Shaping a nanobody for a helical site on an archaeal DUF3227 protein

A surface built mostly from helices poses an awkward chemical problem. Its greasy side chains sit among serines, a histidine and a lysine, so a binder has to cover the nonpolar parts without leaving polar groups buried and unpaired. Here that surface belongs to a DUF3227 domain-containing protein from a Nitrososphaeria archaeon, and the binder is a 122-residue nanobody. Every structure and outcome below is computed, and none has been measured.

Target sequence: MDSQQFRTLVKDSVESSLSVLGESSRQAIIIHFVKKYSLQSFEDVADHPKEFEAFLTALFGYGASILIRSAVAKMFEKINMELDNSEMGFATAVQEVRRMVLPR

Starting nanobody: QVQLVESGGGVVQAGGSLRLSCAASGSNFIILPMAWYRQAPGNVRRLVAAISADGGTTNYEDSVRGRFTISRDNAENTVSLQMNSLKPEDTAIYYCNVLVIDEEEDDLYSSWGQGTQVTVSS

The predicted pose of the binder on its target:
């Protein structure tokens, strides 16, 4: 897997997790995250996982953990790997998946 | 700022029912998903139920599925939680939550109610 494919995998996993909130809410979260952190696109979430975790926590408090766990589970599912720790944080999960799928 | 007013909490016997209501008011805002959370003593606030902006998608915590029903009235900007077959473990402070676009500032916020106590006695 190359770097662009990895960034797309992270983006797709997060977008899929956010779909439970409905389309307008998903779009609002994506647009405002990109704007707040002056990003080029939402694929940049793969490079700013701590910021995204903080952004969701500011919006949903403890409810953010449900969205994060869903996004993490979807990332591991897409690489056909079992998730042994359902409480893994988003930044840690992005770092682990990157290490597993990208060449050195 | 969006103001949230919660109502409907109280004390009820196990097996009973309560209906919580939360009304959002303000100007120059779009209300997106609405949700109910609860916090039992000594625990963190956890999601109970959520409903999408158009009302077409709902999600429930496993322990309340089939007993609780979330609904919203977009004309009144109100979200409700019908709680049936209540159990002592449902005892908690219940909080309303909304995700809001502030159209004037072009900003995204969440807002929380002050909470309403639900107590289910044996």
């Amino acid at each position: 897997m190359d770097s662009q494919q990895f960034r797309t995998l992270v983006k797709d996993s997060v977008e899929s997790s956010l779909s439970v909130l409905g389309e307008s809410s998903r779009q609002a979260i994506i647009i405002h995250f990109v704007k707040k952190y002056s990003l080029q696109s939402f694929e940049d979430v793969a490079d700013h996982p701590k910021e995204f975790e903080a952004f969701l926590t500011a919006l949903f408090g403890y409810g953010a953990s449900i969205l994060i766990r869903s996004a993490v589970a979807k990332m591991f599912e897409k690489i056909n790997m079992e998730l042994d720790n359902s409480e893994m944080g988003f930044a840690t999960a992005v770092q682990e998946v990157r290490r597993m799928v990208l060449p050195r | 700022q969006v103001q949230l007013v919660e109502s409907g909490g109280g004390v009820v016997q196990a097996g009973g029912s309560l209906r919580l209501s939360c009304a959002a008011s303000g100007s120059n805002f779009i209300i997106l998903p609405m949700a109910w959370y609860r916090q039992a003593p000594g625990n963190v606030r956890r999601l109970v139920a959520a409903i999408s902006a158009d009302g077409g998608t709902t999600n429930y915590e496993d322990s309340v599925r089939g007993r609780f029903t979330i609904s919203r009235d977009n004309a009144e900007n109100t979200v409700s939680l019908q709680m049936n077959s209540l159990k002592p473990e449902d005892t908690a402070i219940y909080y309303c939550n909304v995700l809001v676009i502030d159209e004037e500032e072009d900003d995204l916020y969440s807002s929380w109610g002050q909470g309403t106590q639900v107590t289910v006695s044996s």

Residues are numbered sequentially along each chain, without an antibody numbering scheme. All changes are in the nanobody, whose binding loops are CDR1, CDR2 and CDR3. Each variant is made from the current lead and compared with it. At first that is the starting nanobody, which the prediction cannot place reliably on the target.

1. Q: What does S52D+G55P do in CDR2? A: Predicted binding is about the same. The pair adds a negative charge and stiffens the backbone, but the nanobody still has no reliable placement, so there are no contacts to interpret. The starting sequence stays the current lead.

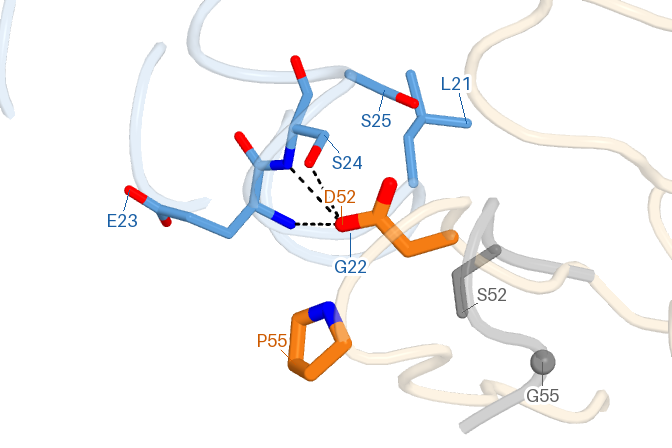
S52D+G55P near target Leu21 to Ser25, with old side chains in gray, new ones in orange and target residues in blue. These views use one predicted model apiece and draw its polar contacts as dashes; the text counts only contacts that most of the models share.

2. Q: How does D106E+L108S fare in CDR3? A: It is predicted to diminish binding, and is dropped. One change lengthens an acid and the other trades a greasy side chain for a small polar one. With neither design convincingly docked, contacts cannot say which matters.

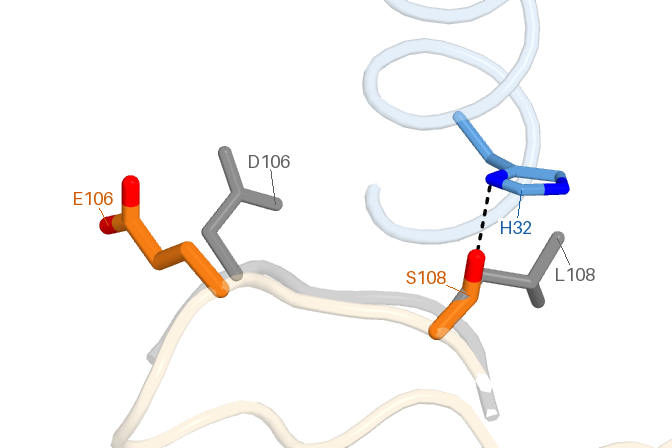
D106E+L108S near target His32, with the earlier binder laid onto the new pose.

3. Q: What follows from L32I in CDR1? A: No real shift in binding is expected. Isoleucine is as greasy as leucine but branches closer to the backbone. The binding mode is uncertain with either, and Leu32 stays.

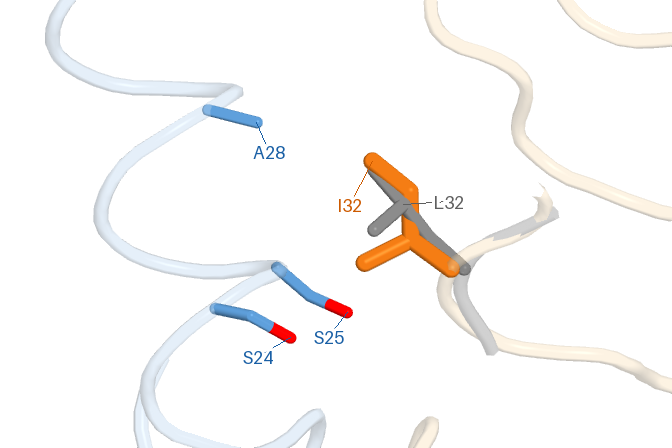
L32I beside target Ser24, Ser25 and Ala28.

4. Q: What is the effect of L108F+S110D in CDR3? A: Predicted binding is weaker. An aromatic ring and a negative charge arrive together, again without a trustworthy pose to explain the result. Neither change is kept.

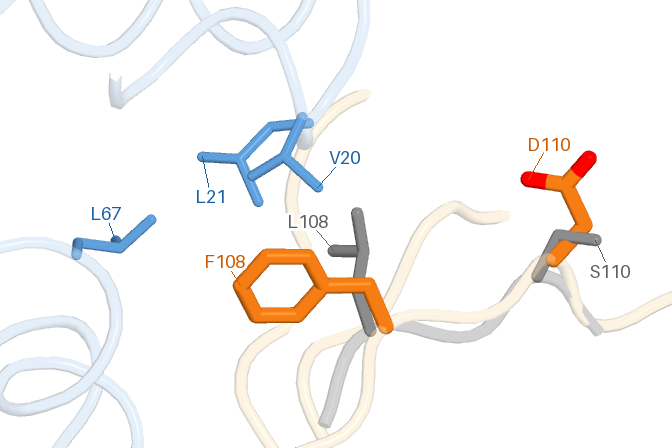
L108F+S110D near target Val20, Leu21 and Leu67, with the earlier binder laid onto the new pose.

5. Q: What happens with P33L+L108F, spanning CDR1 and CDR3? A: This variant is predicted to boost binding, and becomes the current lead. A defined pose now emerges. The nanobody's Leu33 rests against target Leu21 and makes a backbone hydrogen bond to target Ser25, while its Phe108 fills a largely nonpolar patch formed by target Ala28, Ile29, His32, Phe55 and Leu59. Replacing proline frees the backbone and restores an amide hydrogen, which may help CDR1 settle, although this variant cannot divide the credit between the changes.

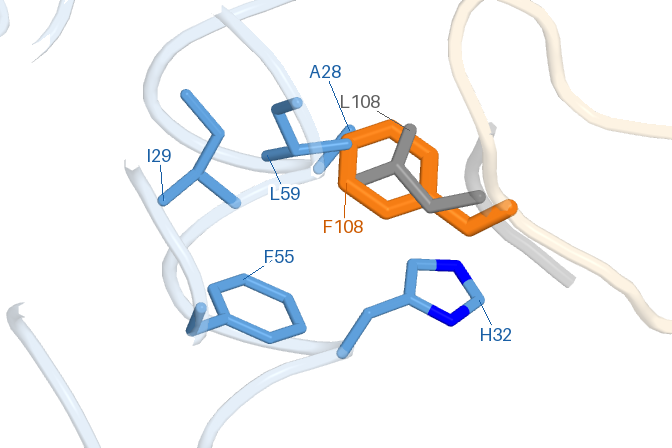
L108F among target Ala28, Ile29, His32, Phe55 and Leu59.

6. Q: Does E105Y in CDR3 make a difference? A: Predicted binding is essentially unchanged. Neither the glutamate nor the tyrosine holds a lasting contact with the target, which probably explains why so different a side chain matters so little. Glu105 stays.

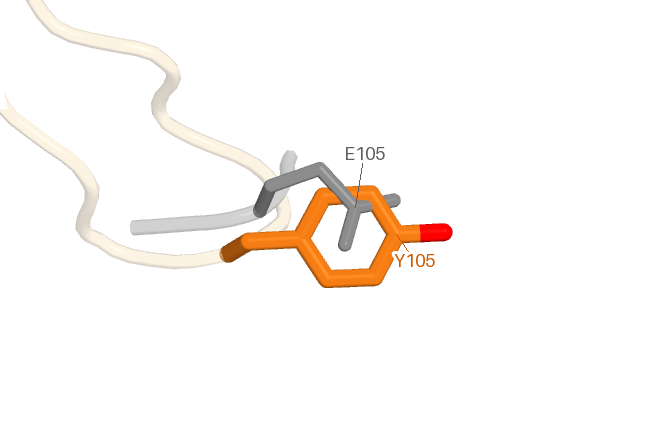
E105Y, with no target residue close enough to be drawn.

7. Q: How does T57M+N59F play out in CDR2? A: The pair is expected to help, and both changes enter the current lead. The nanobody's Thr57 only grazes target Val20, whereas the longer Met57 lies against both Ser19 and Val20. Its Asn59 donates a hydrogen bond to the backbone of target Val20, and Phe59 gives that up to lean on target Ile66. The added nonpolar contact seems to outweigh the lost bond, though neither change is tested alone.

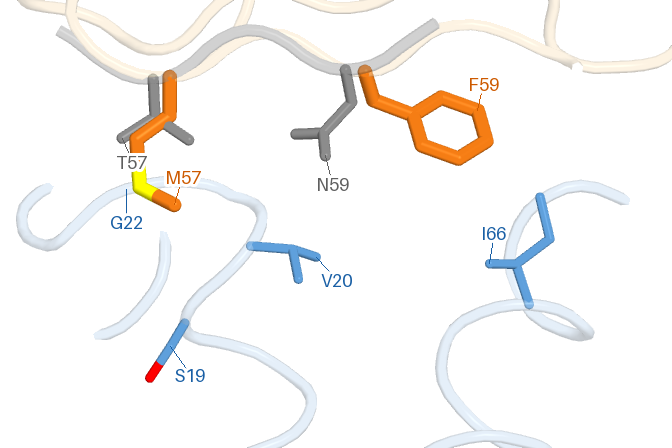
T57M+N59F with target Ser19, Val20, Gly22 and Ile66.

8. Q: What does L32Y bring to CDR1? A: It is predicted to impair binding severely, and is discarded. The nanobody's Leu32 sits against target Ser24, and with tyrosine there the complex no longer has a dependable pose. A long, rigid ring may not fit so close to the target helix.

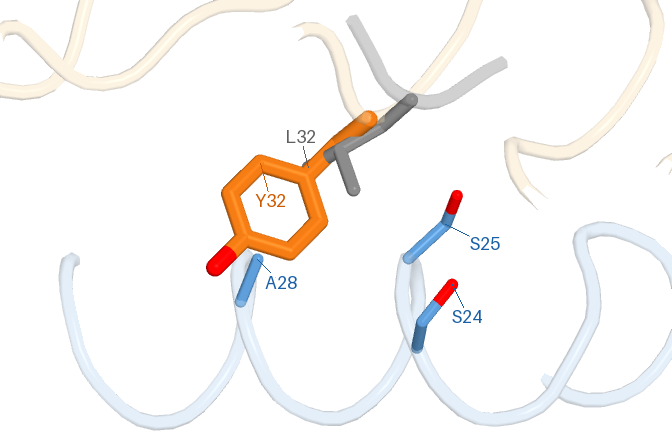
L32Y beside target Ser24, Ser25 and Ala28.

9. Q: What about D106E by itself in CDR3? A: Predicted binding is far weaker. The nanobody's Asp106 forms a salt bridge with target Lys35, while the glutamate variant cannot be docked with confidence. The charge is identical, so the likely culprit is geometry, with an extra methylene displacing the carboxylate or altering the loop. Asp106 is retained.

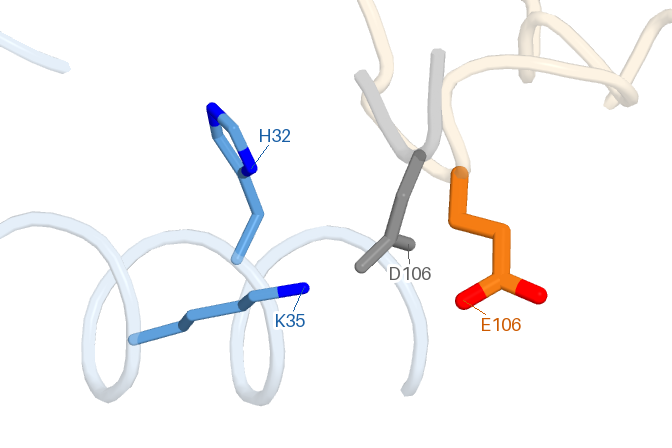
D106E near target His32 and Lys35.

10. Q: How does the design respond to S52K in CDR2? A: The change is expected to hurt badly. The nanobody's Ser52 just brushes target Leu21 and Gly22, yet lysine leaves the whole pose uncertain. A light contact can still be a tight spot, and this one may lack room for a long, charged side chain. Ser52 stays.

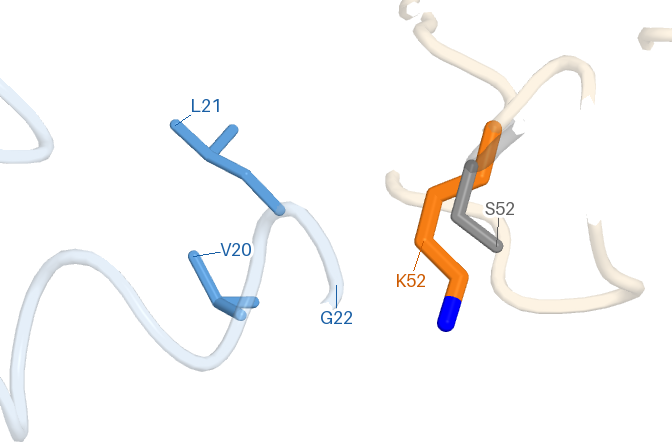
S52K near target Val20, Leu21 and Gly22.

11. Q: Where does F108N in CDR3 leave the design? A: Predicted binding drops steeply, so Phe108 remains. The ring covers the target patch around Ile29, Phe55 and Leu59, and with asparagine no reliable complex is found. A short polar amide would cover less of that greasy surface and would probably shed water without finding good hydrogen-bond partners.

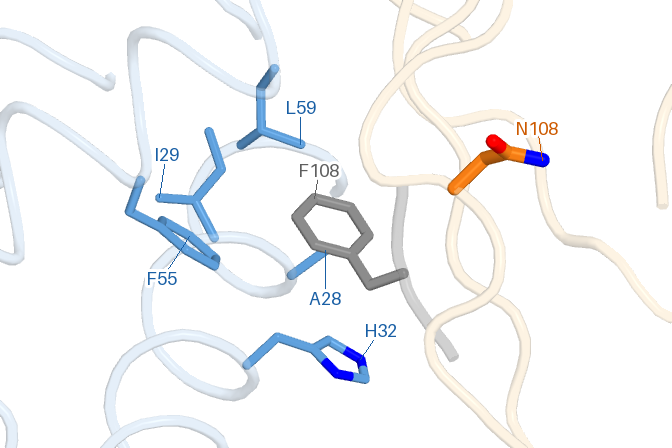
F108N with target Ala28, Ile29, His32, Phe55 and Leu59, the variant laid onto the earlier design's pose.

12. Q: What comes of S52Q+F59L in CDR2? A: Together they are predicted to diminish binding greatly, and neither is kept. The current lead has Ser52 close to target Leu21 and Gly22, and Phe59 on target Ile66, but the variant has no settled pose. Glutamine may crowd the first spot, as lysine might, or leucine may cover Ile66 poorly. The two effects cannot be separated.

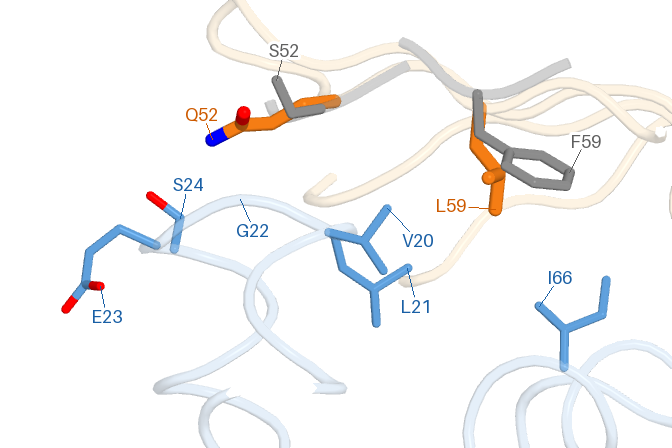
S52Q+F59L near target Val20 to Ser24 and Ile66.

13. Q: What does L32F do in CDR1? A: Much weaker binding is predicted, and Leu32 stays. Its contact with target Ser24 gives way to an uncertain pose, just as with tyrosine. Since phenylalanine has no hydroxyl, the shared problem is more plausibly the shape of the ring.

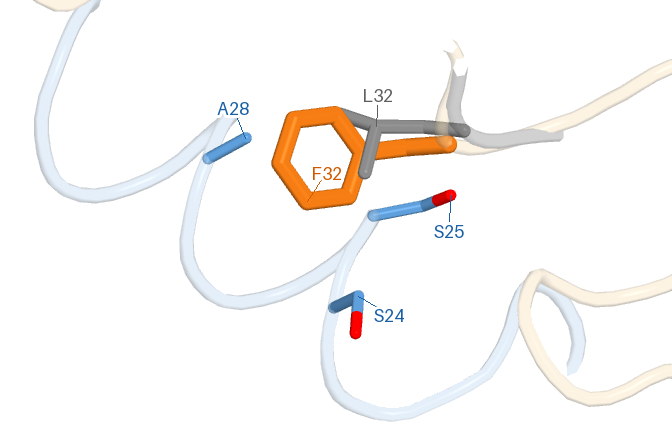
L32F with target Ser24, Ser25 and Ala28, the variant laid onto the earlier design's pose.

14. Q: How does F108L, which restores the original CDR3 residue, compare? A: It is predicted to improve binding, giving a new current lead. Leu108 touches the same target residues as the ring does: Ala28, Ile29, His32, Phe55 and Leu59. Nearby, the nanobody's Leu33 gains contact with target Phe60, while its Leu99 moves off Phe60 and picks up target Ser25. The smaller, still greasy side chain may let the loops seat more comfortably. In hindsight, this points to P33L as the likely source of the gain in variant 5.

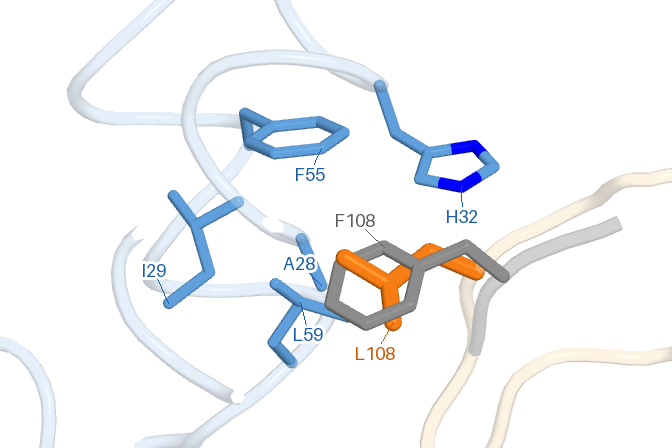
F108L among target Ala28, Ile29, His32, Phe55 and Leu59.

15. Q: What is the result of L33V+L108N, in CDR1 and CDR3? A: Predicted binding is far weaker, and the pair is set aside. In the current lead, Leu33 reaches target Leu21 and Phe60 while Leu108 covers the nonpolar patch, but the variant loses any clear placement. Asn108 alone has a similar effect in variant 11, so it could account for this, leaving the cost of Val33 unknown.

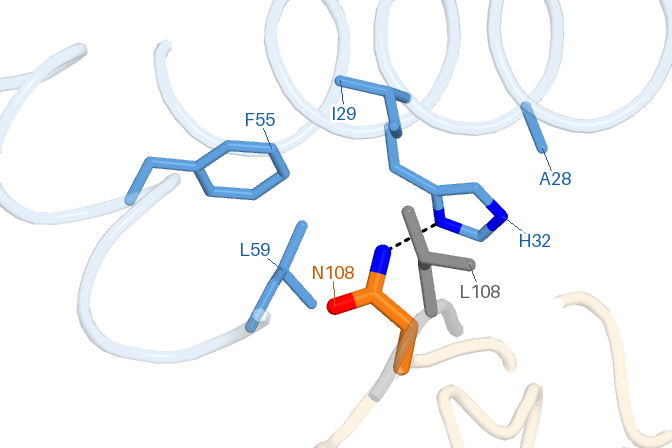
L108N with target Ala28, Ile29, His32, Phe55 and Leu59.

16. Q: How does F59M+L99V, in CDR2 and CDR3, turn out? A: It is expected to hurt considerably, and is not carried forward. The nanobody's Phe59 meets target Ile66, and its Leu99 lies against target Ser25 and Leu59. Both replacements are nonpolar, yet the pose becomes unreliable. Methionine lacks the flat ring and valine has less reach, so either or both could loosen the fit.

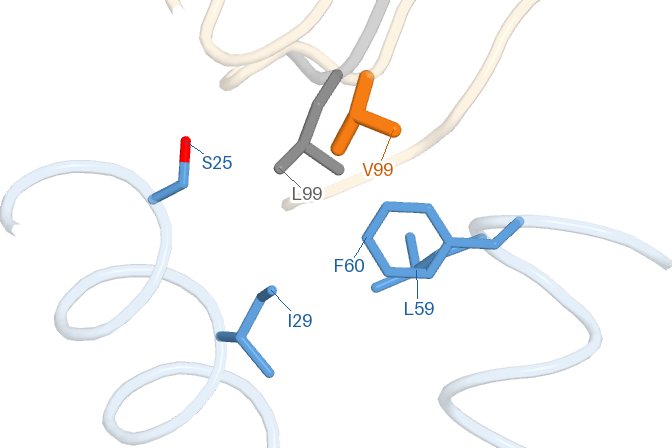
L99V near target Ser25, Ile29, Leu59 and Phe60.

17. Q: What does L32I do in CDR1 of the current lead? A: It is predicted to impair binding sharply, so Leu32 is kept. Leucine rests on target Ser24, whereas its isomer yields no credible pose. Size cannot be the reason, but branching next to the backbone might disturb the loop or the contact. The same change is neutral in variant 3, perhaps because that design has no defined interface to lose.

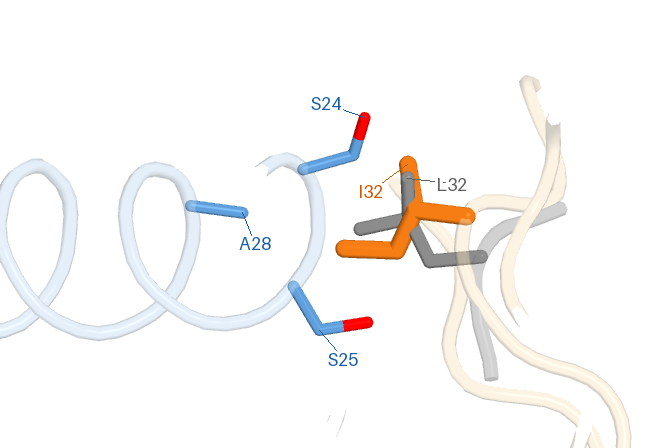
L32I beside target Ser24, Ser25 and Ala28.

The best design overall is variant 14, which differs from the start by P33L+T57M+N59F. Its predicted binding is far stronger than the starting nanobody's, though the modelled interface is only moderately certain.

Final nanobody: QVQLVESGGGVVQAGGSLRLSCAASGSNFIILLMAWYRQAPGNVRRLVAAISADGGMTFYEDSVRGRFTISRDNAENTVSLQMNSLKPEDTAIYYCNVLVIDEEEDDLYSSWGQGTQVTVSS

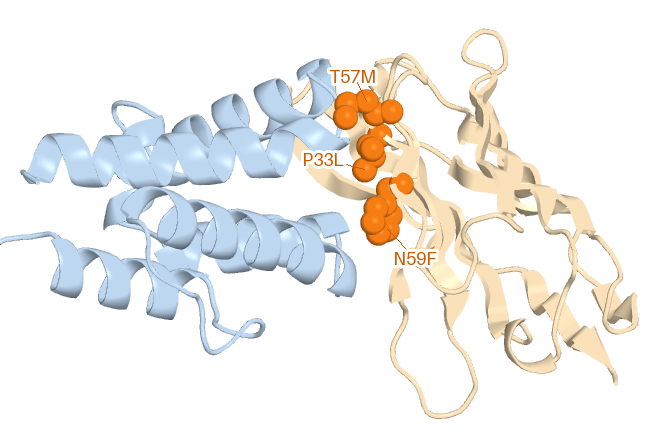
The final complex, with the target in pale blue, the nanobody in pale orange and side chains that differ from the start as orange spheres.

So what does this target want? The predictions favor a core of well-fitted leucines on the nanobody: Leu33 against target Leu21 and Phe60, with a backbone hydrogen bond to Ser25; Leu99 against target Ser25 and Leu59; and Leu108 on the patch around target Ile29 and Phe55, where it outdoes phenylalanine. Beside these they favor Leu32 on target Ser24, and the nonpolar pair of Met57 on target Ser19 and Val20 and Phe59 on target Ile66.

Among polar positions, they favor a short acid at nanobody position 106, facing target Lys35, and a small serine at 52. The nanobody's Ser110 and framework Tyr37 hydrogen-bond to the backbone of target Leu59 and Phe60, respectively, and its framework Val44 touches target Tyr62, though none of these is tested in isolation. Position 105 appears to have latitude.

The predictions argue against rings or isoleucine at nanobody position 32, lysine at 52, glutamate at 106 and asparagine at 108. Smaller residues at 33, 59 and 99 also deserve caution, although they fare poorly only in paired changes. On this modelled surface, matching a residue's charge or greasiness is often not enough, and its length and shape have to match too.